# Designing a minibinder against a molybdopterin-dependent oxidoreductase

The target was a molybdopterin-dependent oxidoreductase from Candidatus Binatus sp., or possibly one domain of it. The site combined short stretches of strand with loops rich in charged residues. All structures and binding effects here were computed, not measured, and may be mistaken.

Target sequence: MAFVRTRQRSILPALLTLLLCTPANVFAQASPAIALRVSGEVPNHLELSVADIAAFPRQTIRVTDDKGAQVEYGGVPVAEILKKAGAPLGQELKGPNLAVGLVASAPDGYRVLFSLTEFDPAFSDRVILMADRRDGKPLDTREGPLRFIVPGDKRHARWIRGVNVLEVFKGR

Starting binder, 73 residues: DEEFREKYPDEIEYQAARLETALELYESGKVTDEDVEEFLRRSLNEYKGDPELYEYFKRKFAEFWEELKRRRR

Predicted complex (target, then binder):
Amino acid sequence: MAFVRTRQRSILPALLTLLLCTPANVFAQASPAIALRVSGEVPNHLELSVADIAAFPRQTIRVTDDKGAQVEYGGVPVAEILKKAGAPLGQELKGPNLAVGLVASAPDGYRVLFSLTEFDPAFSDRVILMADRRDGKPLDTREGPLRFIVPGDKRHARWIRGVNVLEVFKGR
Amino acid sequence: DEEFREKYPDEIEYQAARLETALELYESGKVTDEDVEEFLRRSLNEYKGDPELYEYFKRKFAEFWEELKRRRR
């Protein structure tokens, strides 16, 4: 078959199909070289390494964790990643683009939905963070390597752990 | 335990979603019994530093494993 099946293993279906014969592929694991993919209905599809993510503008936010403790997360505002992908933020976030959304997924199959407006400072003061640090240390395996931090949500169900794919879509 | 679900609703919901995915992959033939067993073992190991969550999920993962075995004849 002339198709790029190696790339398809990374994105099957397209995103979660891995090596067909390896026991380590129960849930797709991001390659160490590529930590995050941004795909879907955006002009620029991204395959970002850890080093690529580190080059984005960084921020810290303080939140209350599930046990009531104050925690400081460090990482990259998701809006900065979406801007790099060319998502219609800012002046383009109007009219039909108000129906644009984002699905964040992890290799274990966990998925959560956001509207694009949730990331735009004209619509919300909160910063949704792609965190890679907790209290100055890299995220452990229970959370990481990347996690969404969604300040202001009363439940943490959208604080997706191990996120490795962002898929932008246009609502119809 | 209703009190436990009220105390840790996000953690419980998180693992329930992961178990649903594991079951779908198992029933579709994409993963083996061994793959699911290793997944459960790794998942439980993440709670070794939290005895309350460890004991809860040890029981829940065992229940899931028994249900999964019932579906494969």

The target's strands presented Gly109, Tyr110 and Arg111, while its loops supplied Asp66, Asp108, Arg142, Arg155 and Arg161, among others. The binder faced them with its second and third helices. Each variant was made from, and compared with, the best design so far, called the template.

## The target's charged loops

The first variant, Glu46 to Ser with Tyr47 to Lys in helix 3, was predicted to destabilize the complex greatly. Glu46 had hydrogen-bonded to the target's Thr141 and Arg142 backbone, and Tyr47 had lain against Arg142. No reliable pose remained, perhaps because serine was too short and lysine brought like charge toward the arginine.

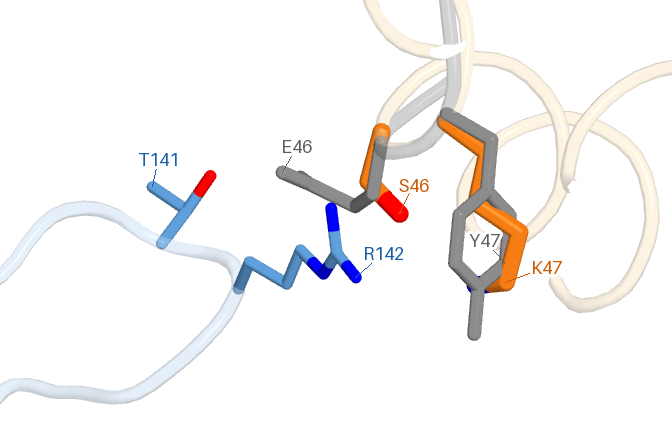
Glu46 to Ser and Tyr47 to Lys, overlaid on the template's pose near Thr141 and Arg142, with old side chains gray, new ones orange and target residues blue. These views use one predicted model apiece and draw its polar contacts as dashes; the text counts only contacts that most of the models share.

With Glu11 to Arg, Tyr14 to Phe and Asp35 to Glu, computed binding went far down. Glu11 had formed salt bridges with the target's Arg142 and Arg161, so reversing its charge probably caused repulsion. Phenylalanine also lacked the hydroxyl that Tyr14 offered the target's Asp108, while Asp35 had no lasting contact. The variant could not be placed with confidence.

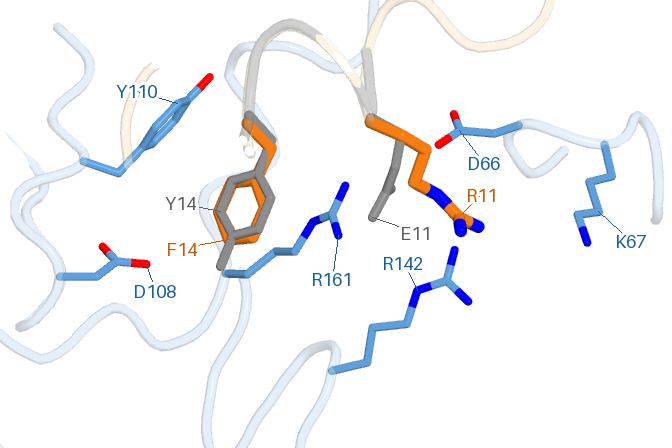
Tyr14 to Phe and Glu11 to Arg, overlaid on the template's pose near the target's Asp108, Arg142 and Arg161.

Asp10 to Glu with Phe39 to Leu was predicted to stabilize the complex, and this variant became the template. In a shifted pose, position 10 in helix 2 traded its salt bridge with the target's Arg155 for bridges with Arg147 and Arg161, plausibly through its longer reach. Tyr14 switched its hydrogen bond from the target's Asp108 to the Arg161 backbone. Leu39 only grazed Asp108, but the two mutations' effects could not be separated.

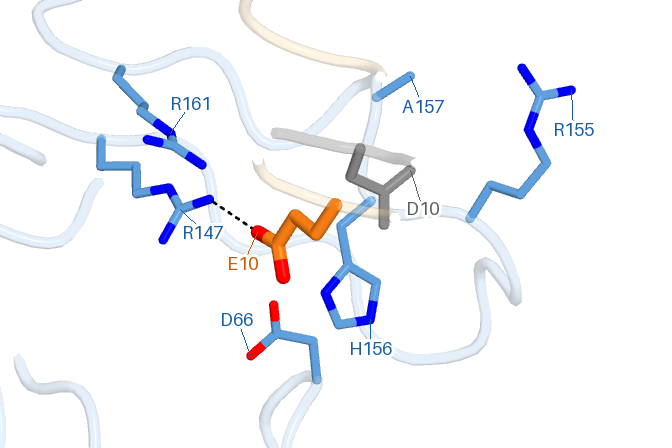
Asp10 to Glu among the target's Arg147, Arg155, His156 and Arg161.

## The strand around the target's Tyr110

Thr21 to Gln, alone, sent computed binding far up and was carried forward. Threonine, in helix 2, had rested on the target's Gly109. Glutamine lay against Tyr110 and hydrogen-bonded to the Arg111 backbone, while the binder's Arg18 also settled onto Tyr110. A long, neutral amide seemed well suited to reaching the strand's backbone.

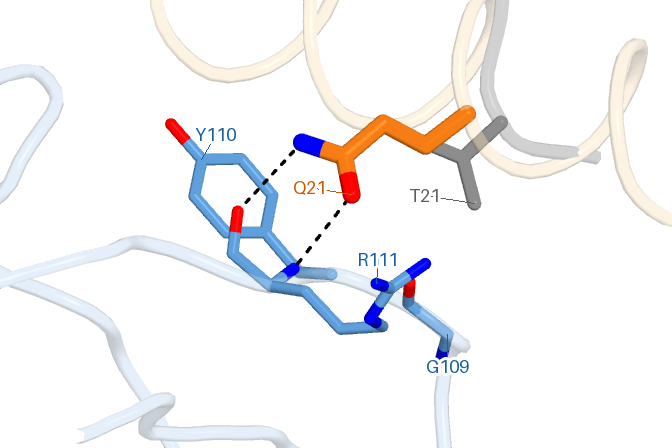
Thr21 to Gln beside the target's Gly109, Tyr110 and Arg111.

A large predicted destabilization followed Ala17 to Arg, Gln21 to Tyr and Arg42 to Lys. Tyr21 kept the backbone hydrogen bond, and the binder's Glu24 gained a salt bridge with the target's Arg111. However, Arg17 sat near the target's like-charged Arg155, the pose moved, and Arg18 left Tyr110. Repulsion or added bulk may have outweighed the new contacts. Position 42 had no steady contact either way.

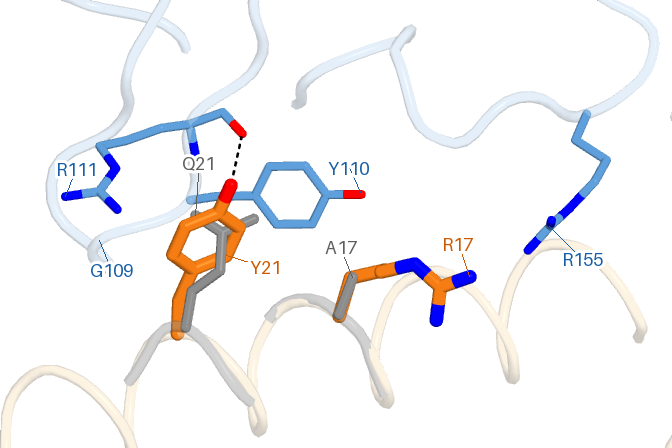
Gln21 to Tyr and Ala17 to Arg near the target's Tyr110, Arg111 and Arg155.

## Helix 2 across the loops and strand

Glu11 to Ile together with Glu13 to Leu lowered computed binding sharply. The glutamates had paired with the target's Arg161 and Arg155, respectively. Hydrocarbon side chains could not form those salt bridges, which likely explained the lack of a dependable pose.

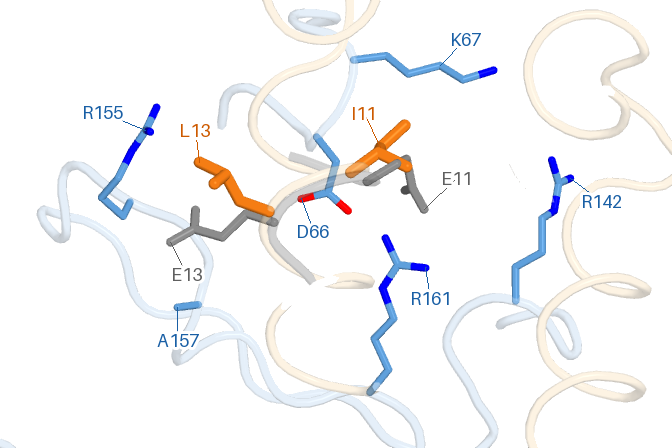
Glu11 to Ile and Glu13 to Leu near the target's Arg155 and Arg161.

Combining Glu10 to Asp, Gln21 to Thr and Arg42 to Asn was predicted to destabilize the complex strongly. The pose shifted, and Asp10 kept a hydrogen bond to the target's His156 but lacked the Arg147 salt bridge. Thr21 fell back onto the target's Gly109, losing the Arg111 backbone bond, while position 42 stayed out of contact. Both shortened interface residues apparently lacked reach.

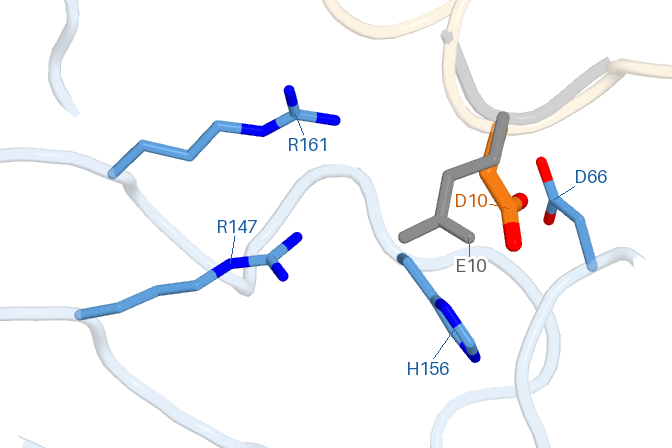
Glu10 to Asp near the target's Asp66, Arg147 and His156.

When Gln21 to Asp was the only mutation, computed binding went far down. The model found no convincing pose. Aspartate was shorter than glutamine, charged, and normally unable to donate a hydrogen bond, so it probably could not replace the amide against the target's Tyr110 and Arg111 backbone.

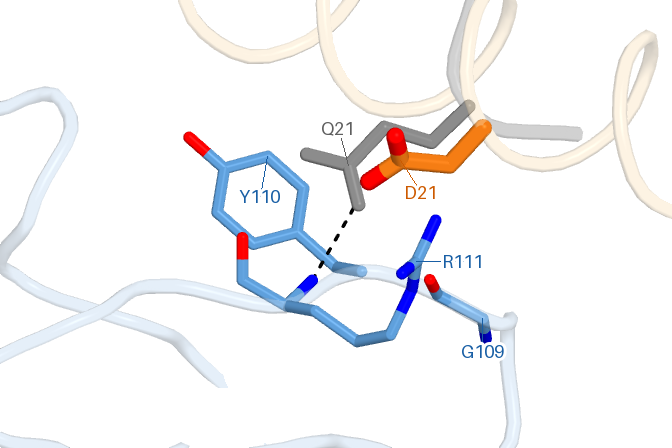
Gln21 to Asp beside the target's Gly109, Tyr110 and Arg111.

Tyr14 to His with Glu38 to Arg was predicted to destabilize the complex. Histidine still touched the target's Tyr110 and Arg161, but lost tyrosine's contact with Ile160 and its hydrogen bond to the Arg161 backbone. Position 38 had no regular partner before or after, so the smaller ring was the likelier cause.

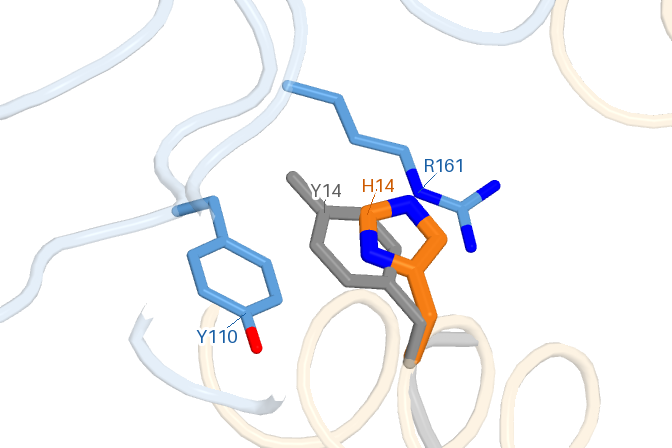
Tyr14 to His by the target's Tyr110 and Arg161, with the old binder overlaid on the new pose.

Computed binding dropped steeply for Glu11 to Gln with Gln15 to Glu. Gln11 preserved the shape but not the charge that had paired with the target's Arg161. An acid at position 15, which had only brushed that arginine, apparently did not compensate, and the pose became uncertain.

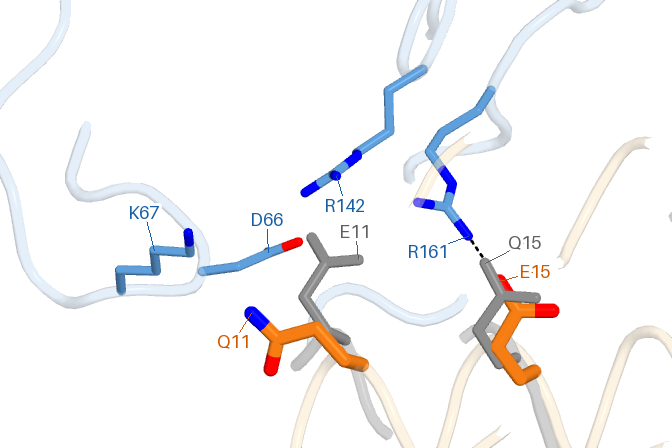
Glu11 to Gln and Gln15 to Glu near the target's Arg142 and Arg161.

## The target's Asp108 and its neighbors

Arg18 to Tyr and Arg42 to Met were together predicted to destabilize the complex severely. Arg18 had both lain on the target's Tyr110 and formed a salt bridge with Asp108, whereas Arg42 had no stable contact. Tyrosine could not supply the charge, a plausible reason why no clear pose emerged.

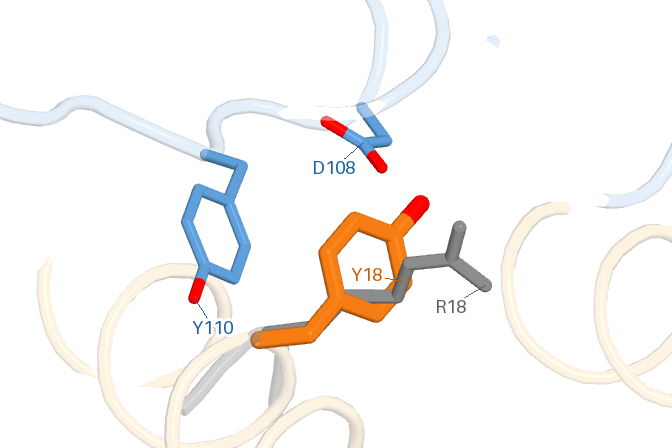
Arg18 to Tyr, overlaid on the template's pose near the target's Asp108 and Tyr110.

For Leu25 to Arg, Glu46 to Lys and Gly49 to Asp, computed binding went up, and all three entered the template. Leucine had scarcely reached the target's Gly109, but Arg25 rested on it and hydrogen-bonded to the backbone of Asp108 and Gly109. Arginine's long reach and hydrogen-bond donors suit exposed carbonyls, so it may have driven the gain, though it was not tested alone. Lys46 stayed against the target's Arg142 without the earlier backbone hydrogen bond, and Asp49 made no steady contact.

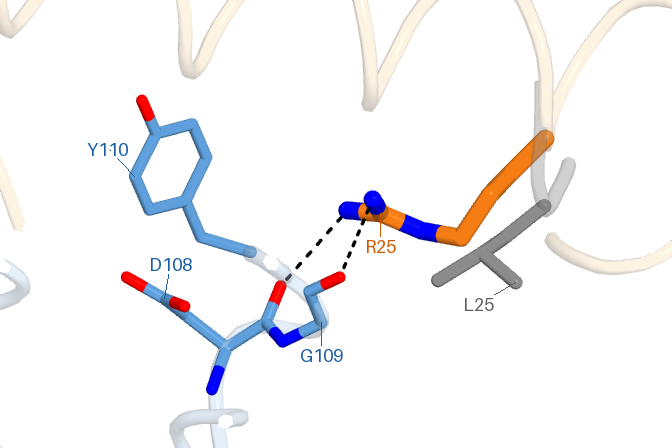
Leu25 to Arg beside the target's Asp108, Gly109 and Tyr110.

## The face of helix 2

Glu11 to Asn with Tyr14 to Ile brought a large fall in computed binding. The mutations removed the charge facing the target's Arg161 and the ring lying against Tyr110, Ile160 and Arg161. Either loss could have accounted for the absence of a trustworthy pose.

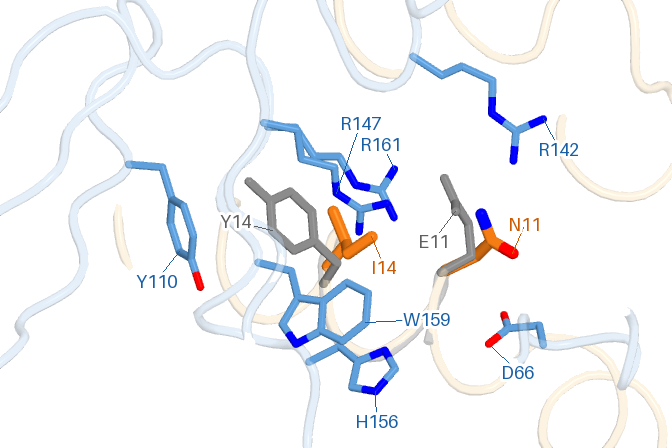
Tyr14 to Ile and Glu11 to Asn, overlaid on the template's pose near the target's Tyr110 and Arg161.

Tyr8 to Trp, Glu11 to Gln and Gln21 to Asn were jointly predicted to destabilize the complex greatly. Tyr8, in a binder loop, had leaned on the target's Lys67. Enlarging it coincided with neutralizing position 11 and shortening the amide that had reached the target's Arg111 backbone. With no reliable pose, the blame could not be divided.

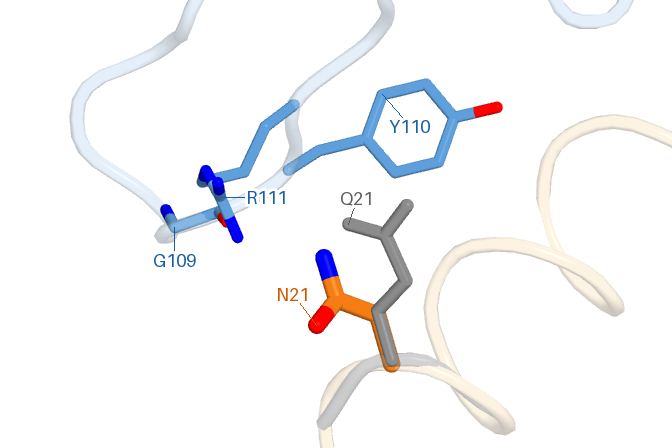
Gln21 to Asn, overlaid on the template's pose near the target's Gly109, Tyr110 and Arg111.

After Gln21 to Thr and Arg25 to Leu, computed binding went far down. Both positions lost their hydrogen bonds to the target's backbone, leaving Thr21 on Gly109 and Leu25 without a steady partner. The pose shifted and Tyr14 lost touch with the target's Ile160, suggesting that these bonds had helped seat the whole helix.

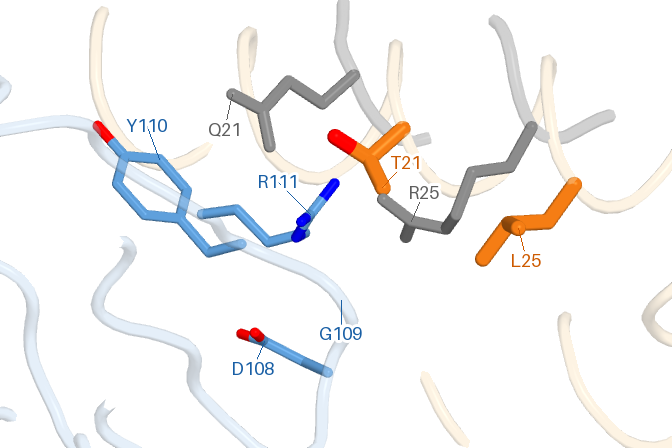
Arg25 to Leu and Gln21 to Thr along the target's Asp108, Gly109, Tyr110 and Arg111.

Ala17 to Asp with Leu39 to Met left computed binding essentially unchanged, and the template was retained. Asp17 stayed on the target's Tyr110 and added a salt bridge with Arg155, but the binder's Glu13 stopped packing against that arginine, perhaps offsetting the gain. Met39 touched the target's Asp108 as leucine had.

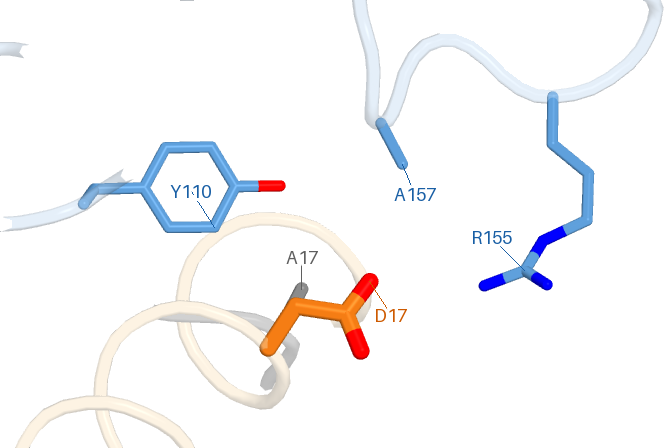
Ala17 to Asp near the target's Tyr110, Arg155 and Ala157.

## The whole interface

The best design carried Asp10 to Glu, Thr21 to Gln, Leu25 to Arg, Phe39 to Leu, Glu46 to Lys and Gly49 to Asp. It had a confidently modelled interface and was predicted to form a far more stable complex than the starting binder.

Final sequence: DEEFREKYPEEIEYQAARLEQALERYESGKVTDEDVEELLRRSLNKYKDDPELYEYFKRKFAEFWEELKRRRR

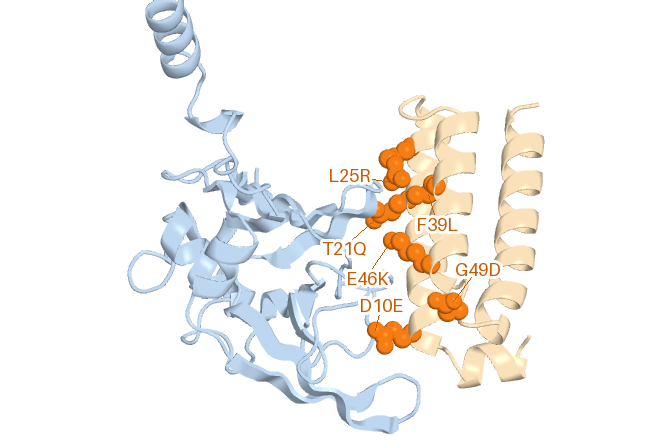
The final complex, with the target pale blue, the binder pale orange and side chains that differ from the start as orange spheres.

The predictions favored a binder whose helix 2 matched both the charged loops and the strand. Toward the loops, they favored glutamates at binder positions 10, 11 and 13, facing the target's Arg147, Arg161 and Arg155, and tyrosine at 14 for packing and a backbone hydrogen bond. Toward the strand, they favored arginine at 18 for the target's Asp108 and Tyr110, with long hydrogen-bonding side chains at 21 and 25. Gln21 had the clearest support, having been tested alone. In helix 3, Tyr47 against the target's Arg142 appeared worth keeping.

The predictions disfavored shortening position 21, removing the charge at 11 or 18, replacing Tyr14, and placing arginine at 17 near the target's Arg155. Apart from position 21, these warnings rested on combined mutations and were less certain.